Designing a nanobody against an antibiotic biosynthesis monooxygenase

The target is an antibiotic biosynthesis monooxygenase from Alphaproteobacteria, possibly just one domain of it. The binding site spans a helical surface and the neighboring strands. All structures and binding changes here come from computation, and none has been observed experimentally.

Target sequence: MRGITITYSFDGNEAEWQATIRTFIEAINADPEAAGKFTYQVAVADDGKSRVHWGRWDSAETLAHVQSQPYFQAFAPKVKQFAGETLTTTGHDITLKSSGW

Starting nanobody: EVQLVESGGGQVETGGSLRLSCQASGSTSNIILTAWFRQRPGKEREFVATIYSKTGSTTYGSSVKGRFTISRDNAKSTVYLQMNSLKPEDTAVYYCYAAEFLGGSWGQGTQVTVSS

A model of the two together, with the target as the first chain:
């Protein structure tokens, strides 16, 4: 199982940011080819500015499906806009996890 | 941005072999995986094979496992699909897909036709 961590700094319009993230998360949950196969978590750090996205997928097929969906194609440019030059992405091999993940 | 060009398609008899190529150009350093998909006549696009850029790990669809092999040549920015023991059911347009972190790119496809 593989995943991605996305980090950036953001101090712009918080309501817009929250709405964008919520829309994406709800779309994942509503997509039967993504729900339970592509999991995504977004957090605000204690400094109020740093943002962390953590995504994982069970297969390359799931990633390709999600990335080809209109809801992903709407979401991805917004993340690039919010993050600007502060965007960092890191790929992961997920080797161990507790139950409930 | 990444541009993908597939090549190597054509017509071949049952039992024959073909090698497809997917050459990437542009900002290729951000590619996390490259995959082959196919669309058979009247069917939805289906997964064929994947190779991960960092590890070189591969996975295959059940209908092609043991017959098809995905590989790469990083010096040429090219991913290959070696297709052996071809069957009429393998007739399809074959598409290359390169995934990045915040998006992906499809090639235009290459036709493979397997005759009896």
């Amino acid at each position: 199982m593989r995943g991605i961590t996305i980090t950036y700094s953001f101090d712009g319009n918080e309501a817009e940011w929250q709405a964008t993230i919520r829309t994406f998360i709800e779309a994942i949950n509503a997509d039967p080819e993504a729900a339970g196969k592509f999991t995504y978590q977004v957090a605000v750090a204690d400094d109020g500015k740093s943002r962390v996205h953590w995504g994982r997928w069970d297969s390359a097929e799931t990633l390709a499906h999600v990335q080809s969906q209109p809801y992903f194609q709407a979401f991805a440019p917004k993340v690039k806009q919010f993050a600007g030059e502060t965007l960092t992405t890191t790929g992961h091999d997920i080797t161990l996890k507790s139950s409930g993940w | 941005e990444v541009q993908l060009v597939e090549s190597g398609g054509g017509q071949v008899e049952t039992g024959g072999s073909l090698r497809l190529s997917c050459q990437a150009s542009g900002s290729t350093s951000n590619i996390i995986l490259t995959a082959w998909f196919r669309q058979r006549p009247g069917k939805e696009r289906e997964f064929v094979a994947t190779i991960y850029s960092k590890t070189g790990s591969t996975t295959y669809g059940s209908s092609v496992k043991g017959r098809f092999t995905i590989s790469r040549d990083n010096a040429k920015s090219t991913v290959y699909l070696q297709m052996n023991s071809l069957k009429p059911e393998d007739t399809a347009v074959y598409y290359c897909y390169a995934a990045e972190f915040l998006g992906g790119s499809w090639g235009q496809g290459t036709q493979v036709t397997v005759s009896s």

Numbering is sequential along each chain, with no antibody scheme. Of the binder's three variable loops, CDR1 initially places L33 against target A60 and L63, and CDR2 places Y52 against target R2. CDR3 hydrogen-bonds to target Q67 and extends F101 and L102 onto largely nonpolar surface. Each variant is built on, and compared with, the running best, at first the starting design.

With the replacement Y97Q in CDR3, the binder is predicted to bind far less readily. The tyrosine rests on target A64 and hydrogen-bonds to Q67, whereas the variant has no reliable placement. Glutamine can also form hydrogen bonds, so the loss may lie in the ring's bulk or reach.

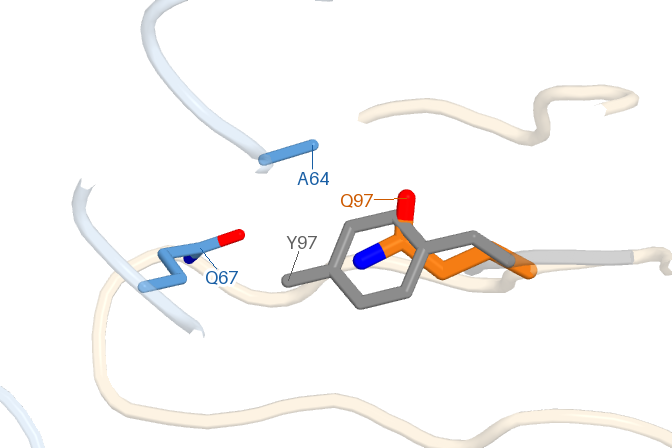
Y97Q beside target A64 and Q67, with the old side chain gray, the new one orange and target residues blue. These views use one predicted model apiece and draw its polar contacts as dashes; the text follows the consensus of the predictions, so the two can differ.

The predicted effect of Y97R, L102V and G103M on affinity is strongly detrimental. Binder L102 normally lies among target I6, A76, V79 and K80, with G103 grazing Q67 and F72. Valine shortens a hydrophobic contact and methionine adds bulk, but with no trustworthy pose, the blame cannot be assigned.

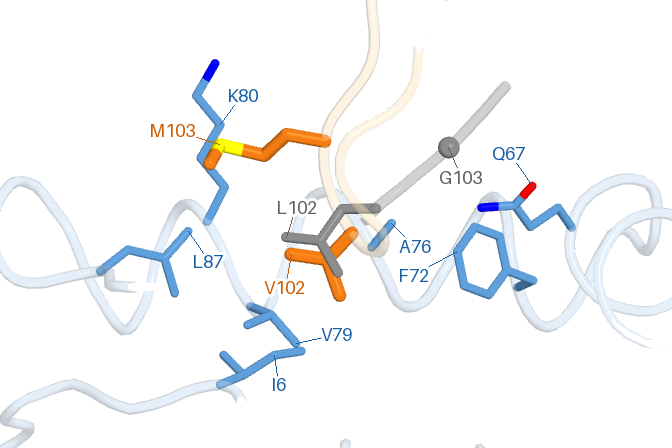
L102V and G103M with target I6, Q67, F72, A76, V79 and K80.

Y52E makes predicted binding stronger and becomes the running best. The tyrosine leans on target R2, while the glutamate touches A60 and forms no salt bridge with R2. Binder I32 gains target L63, and binder K54 pairs with target D93, though it also nears the like-charged R2. Removing the ring may let the loops settle better.

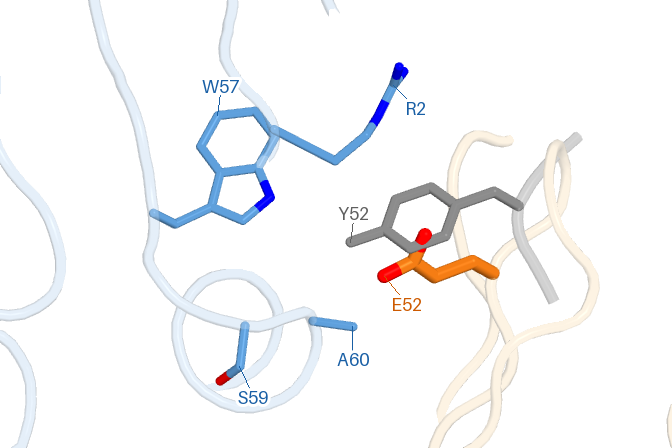
Y52E with target R2, W57, S59 and A60.

With E52A, the binder is expected to bind about as before, so glutamate stays. Alanine gives up target A60 and only brushes R2, and the binder shifts, trading some contacts for others. This suggests that the earlier gain owes more to losing tyrosine than to adding charge.

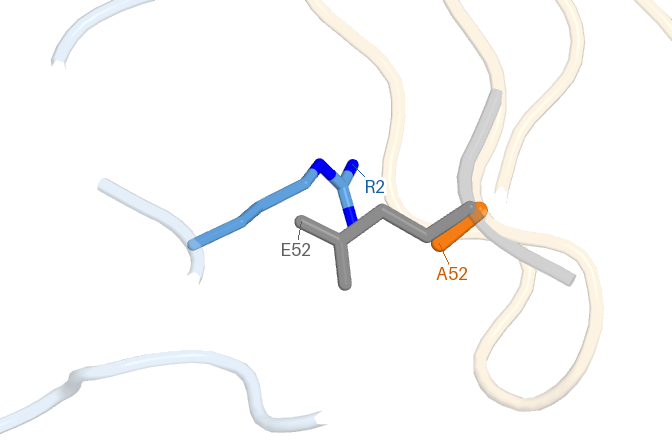
E52A near target R2, with the old binder laid onto the new pose.

The computed effect of L33M, Y97R and G103S is detrimental. Methionine keeps leucine's contacts with target A60 and L63, R97 still hydrogen-bonds to Q67, and S103 adds a backbone bond there. Binder E52 even forms a salt bridge with target R2. However, the pose shifts, and binder I32 and framework residue F37 lose contacts, which may outweigh the new bonds.

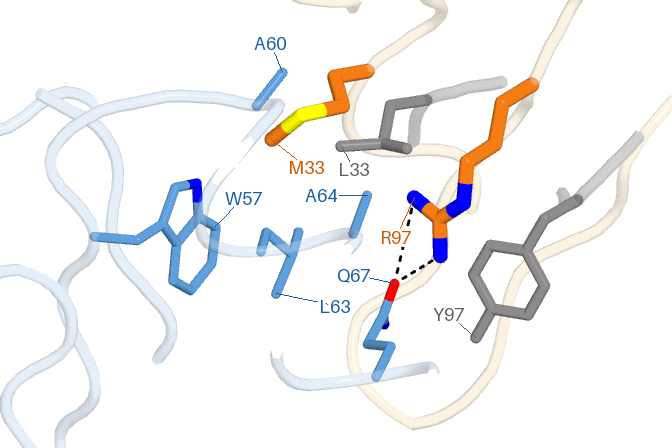
L33M and Y97R with target W57, A60, L63, A64 and Q67.

Y97R alone makes predicted binding weaker. Tyrosine both presses against target Q67 and hydrogen-bonds to it, while arginine hardly reaches it. The salt bridge from binder K54 to target D93 also disappears. In this setting, the flexible arginine seems a poor substitute for the ring.

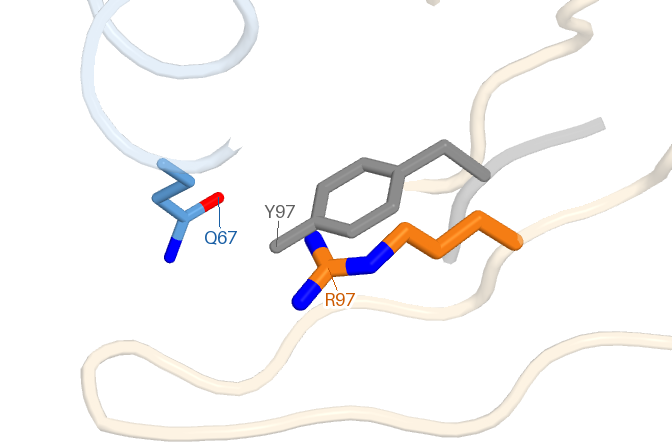
Y97R beside target Q67.

Carrying L33W, T59H and A99S, the binder is predicted to bind less readily. W33 keeps target L63 but loses A60, H59 touches A60 where threonine touched E61, and S99 gains a hydrogen bond to Q67. The pose shifts and binder I32 leaves target L63. Tryptophan may crowd CDR1, though its effect is not isolated.

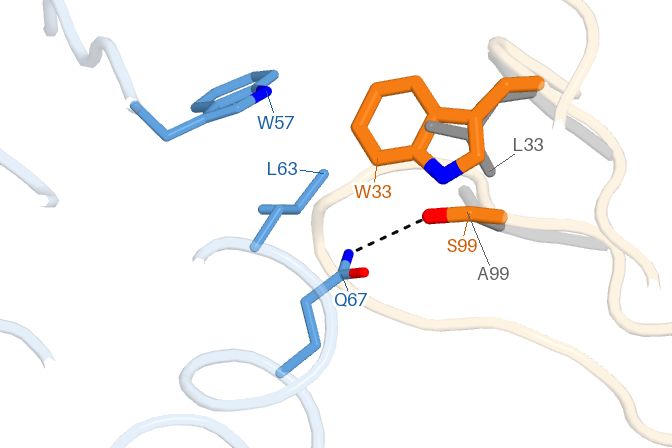
L33W and A99S with target W57, L63 and Q67, the old binder laid onto the new pose.

The expected effect of Y97Q, E100P and L102F is detrimental. Q97 bonds to the backbone of target Q67, and P100 preserves glutamate's backbone bond to that residue. F102 reaches target F72 and F75 but gives up leucine's contacts with K80 and L87. The ring may sit less well in this hydrophobic patch, and binder K54 also loses its salt bridge.

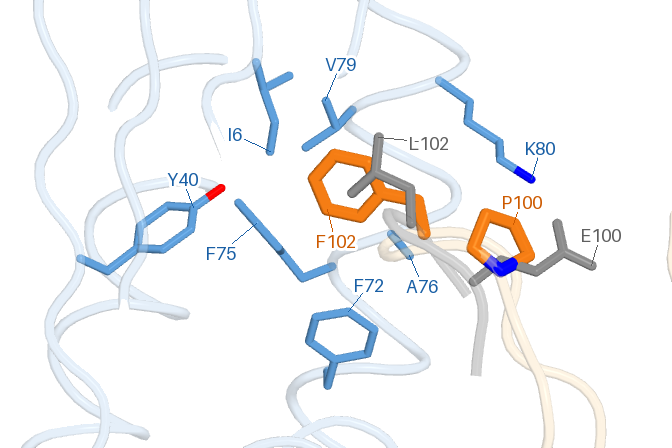
L102F and E100P with target I6, Y40, F72, F75, A76, V79 and K80.

Y97N makes predicted binding far weaker. Tyrosine's hold on target Q67 gives way to a complex that cannot be modelled with confidence. Asparagine is shorter still than glutamine, which supports the idea that this position needs reach as well as polarity.

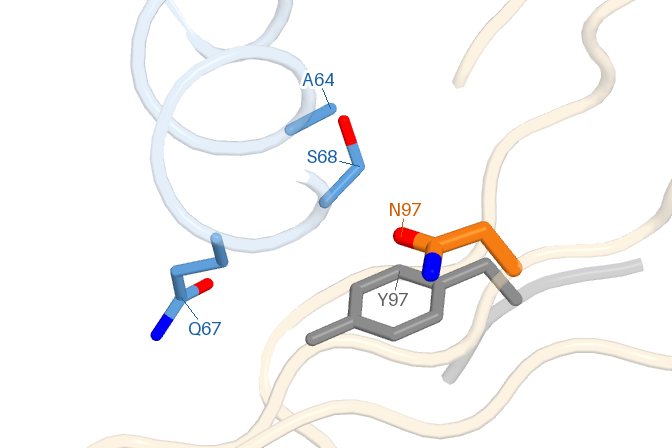
Y97N with target A64, Q67 and S68.

With A99Q, L102W and G103N, the binder is expected to bind far less readily, and no dependable pose emerges. Binder A99 and G103 only skim the target near Q67, while L102 nestles between I6 and the helix bearing V79. All three replacements add bulk, so crowding of CDR3 is plausible but unproven.

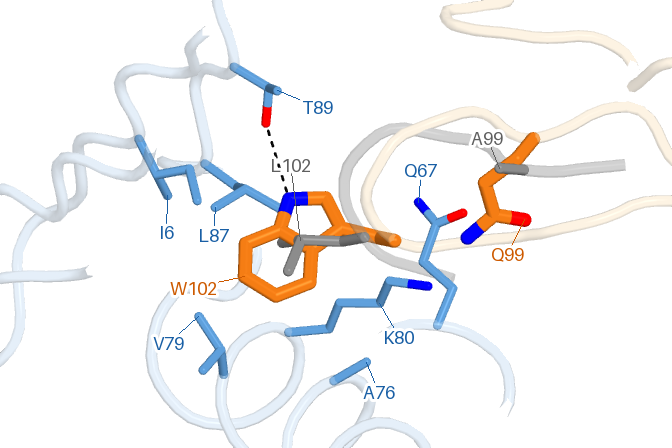
L102W and A99Q with target I6, Q67, A76, V79, K80, L87 and T89.

From K54Q, F101H and G103Q, essentially no effect on affinity is expected, and the running best stands. Q54 loses both lysine's attraction to target D93 and its repulsion from R2. H101 keeps phenylalanine's contact with target I4 and hydrogen-bonds to T89, while Q103 stays peripheral. Gains and losses may cancel, but neither K54 nor F101 looks indispensable.

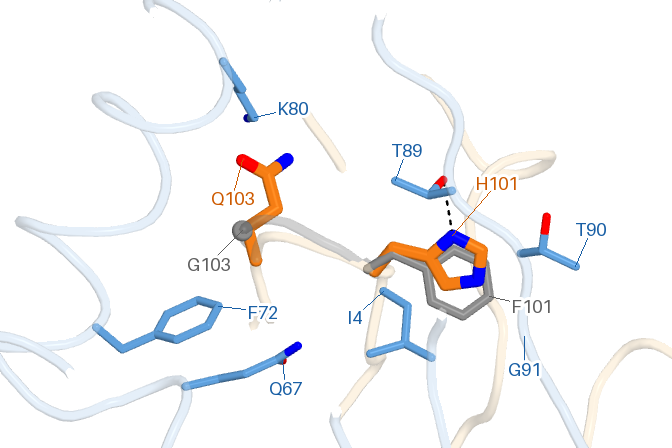
F101H and G103Q with target I4, Q67, F72, K80, T89, T90 and G91.

E100P, L102I and G103N make predicted binding weaker. Binder residues 100 and 97 both lose their hydrogen bonds to target Q67. Isoleucine keeps target I6, A76 and V79 but drops L87 and K80, the latter now touched by binder N103. Proline and the branched isoleucine both restrict the backbone, which may pull CDR3 out of place.

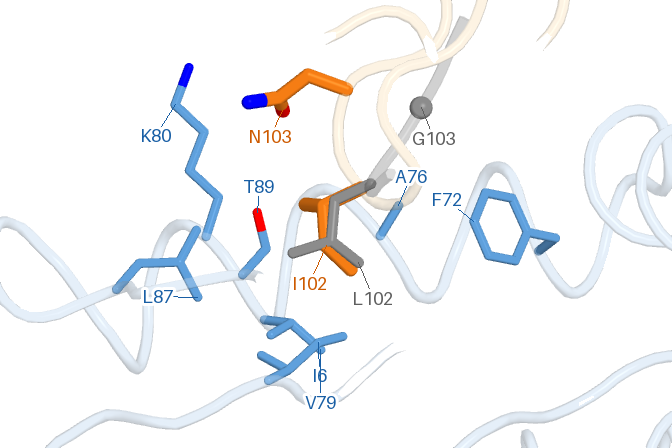
L102I and G103N with target I6, F72, A76, V79, K80, L87 and T89.

Given K54T, L102I and G103A, the binder is predicted to bind far less readily. Threonine cannot reproduce lysine's salt bridge to target D93, and the other replacements alter the stretch facing A76 and K80. Isoleucine again accompanies a loss, but the placement is too uncertain for contacts to explain it.

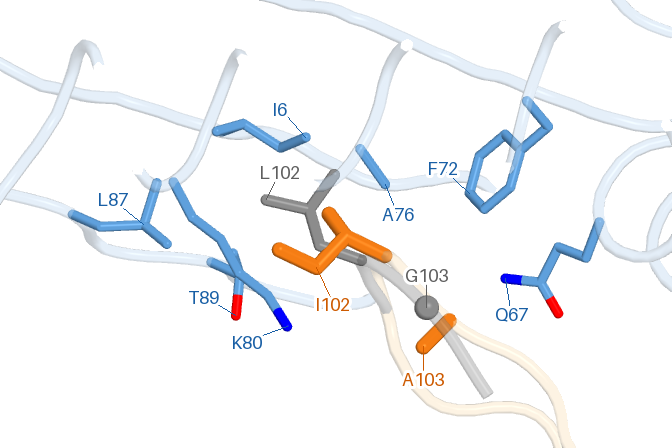
L102I and G103A with target I6, Q67, F72, A76, K80, L87 and T89.

The predicted effect of Y97R, G103S and G104Q is beneficial, and this becomes the running best. R97 only grazes target Q67, S103 hydrogen-bonds to K80, and Q104, like the glycine before it, has no lasting contact. The binder shifts, bringing its I32 and E52 to target W57. Since Y97R alone is unfavorable, the gain appears to depend on the combination, perhaps because replacing two glycines reshapes the loop.

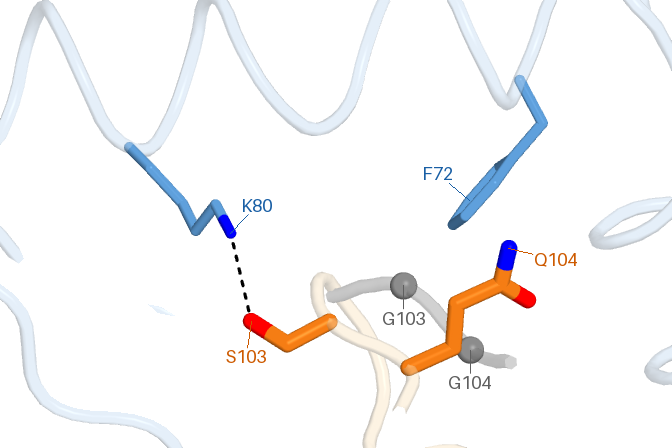
G103S and G104Q with target F72 and K80.

L33Q, E52A and F101A make predicted binding far stronger, and all three are carried forward. Q33 keeps target L63 and adds a hydrogen bond to R2 that leucine could not make. A52 stays against R2 but loses glutamate's bond to W57. F101 had reached in among target F38, Y40, W57 and F72, whereas alanine sits on I4, I6 and T89.

The pose shifts again, and the backbone of binder I32 bonds to target R2. In this complex, binder R97 and Q104 both hydrogen-bond to target Q67. Smaller side chains may allow a better seating against the strands, though no single replacement can take the credit.

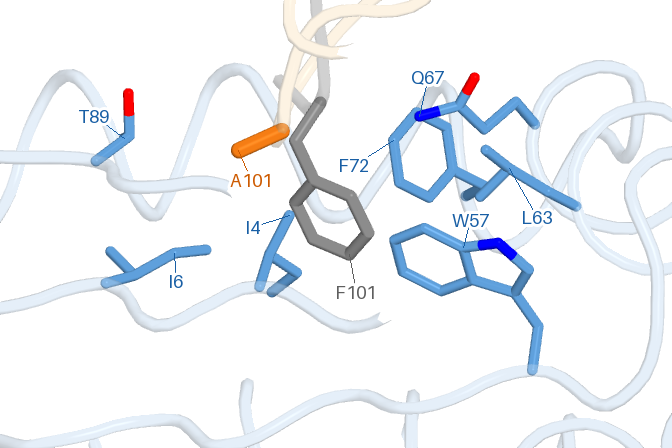
F101A with target I4, I6, W57, L63, Q67, F72 and T89.

With A52Y, the binder is expected to bind far less readily. Tyrosine touches target R2 just as alanine does, but binder Q33 loses its hydrogen bond to R2 and binder I32 leaves target G91. The ring probably interferes with CDR1, consistent with the earlier benefit of removing it.

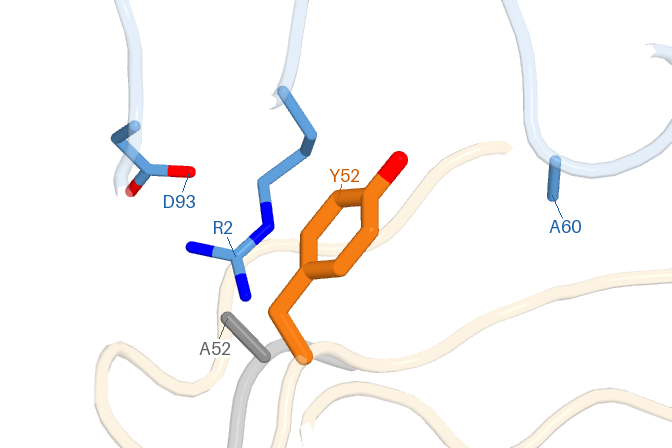
A52Y with target R2, A60 and D93.

From N30S in CDR1, no real effect on affinity is expected, so asparagine stays. It only brushes target T89, and serine makes no persistent contact, as suits a position at the rim. Binder Q104 loses its bond to the backbone of target Q67 without evident cost.

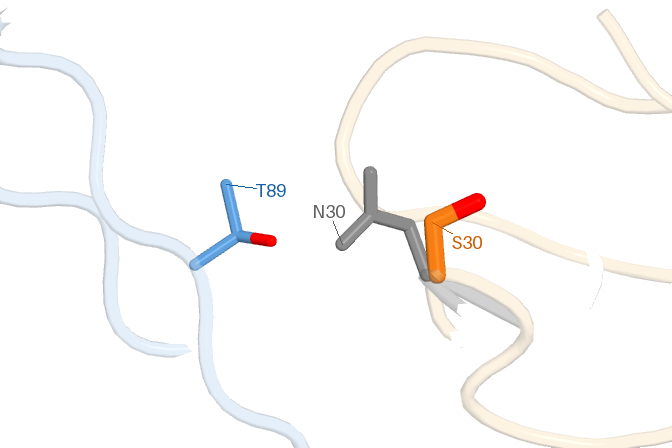
N30S near target T89.

R97Y, A101F and S103P make predicted binding far weaker and leave the pose unresolved. They remove the arginine that bonds to target Q67, put a ring back beside I4 and I6, and stiffen the loop near K80. Both aromatics belong to the starting design, so either they no longer suit the altered binder or proline disrupts CDR3.

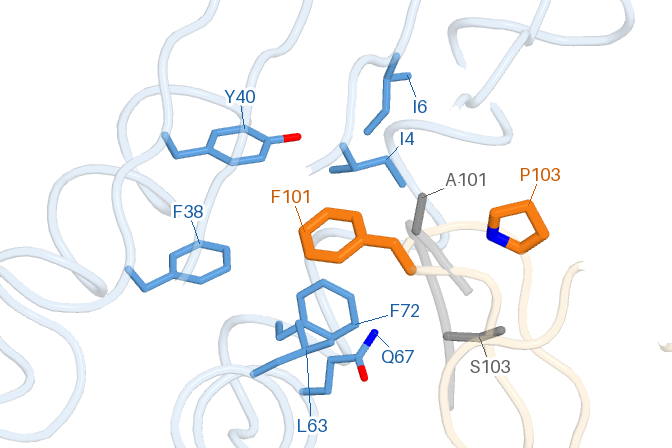
A101F and S103P with target I4, I6, F38, Y40, L63, Q67 and F72.

The computed effect of S57G, A101W and L102F is strongly detrimental. Glycine loses serine's hydrogen bond to target D93. W101 reaches target F38, Y40, W57 and F72, F102 loses leucine's contact with I6, and binder Q104 loses its bonds to target Q67 and S68. The large rings may displace the loop, so touching more of the target need not help.

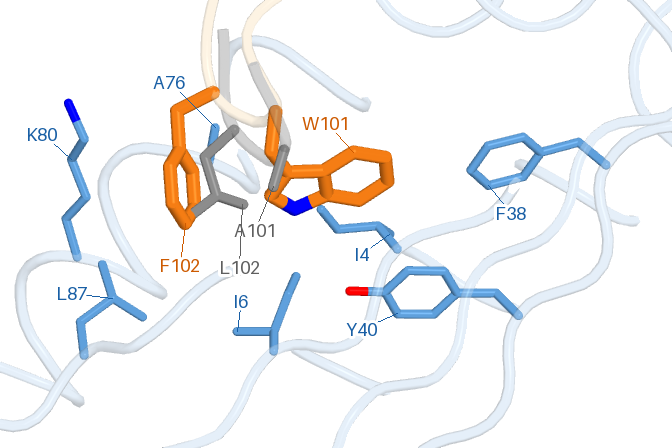
A101W and L102F with target I4, I6, F38, Y40, A76, K80 and L87.

The best design overall carries L33Q, Y52A, Y97R, F101A, G103S and G104Q. Its modelled interface is confident, and it is predicted to bind far better than the start.

Final nanobody: EVQLVESGGGQVETGGSLRLSCQASGSTSNIIQTAWFRQRPGKEREFVATIASKTGSTTYGSSVKGRFTISRDNAKSTVYLQMNSLKPEDTAVYYCRAAEALSQSWGQGTQVTVSS

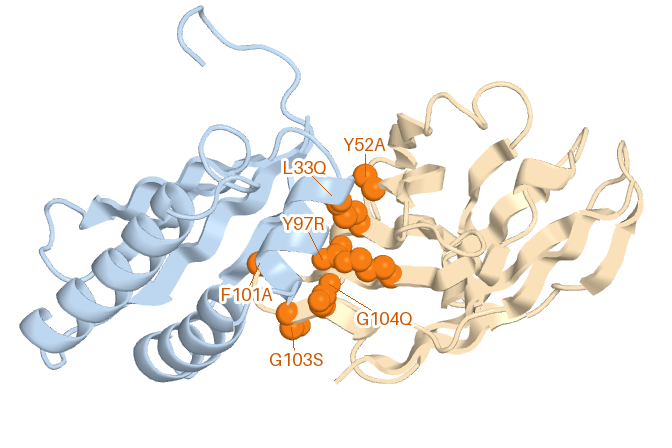
The final complex, with the target pale blue, the binder pale orange and side chains that differ from the start as orange spheres.

Against this target, the predictions favor leucine at binder position 102, filling the patch formed by target I6, A76, V79, K80 and L87. Every variant that replaces it fares worse, although each also carries other replacements. Beside it, they favor alanine at 101 over target I4 and I6, together with glutamine at 33 and alanine at 52, a combination that lets binder Q33 and the backbone of I32 bond to target R2.

Target Q67 is best met by a long hydrogen-bonding side chain at binder 97, either tyrosine in the early designs or arginine alongside S103 and Q104. Small hydroxyl residues at binder 55 and 57 engage target D93, while framework F37 and F47 cover the helix around target A60 to A64. The predictions argue against tyrosine at binder 52 and shorter amides at 97, and, less directly, against proline in CDR3 or large rings at 101 and 102 in the final design.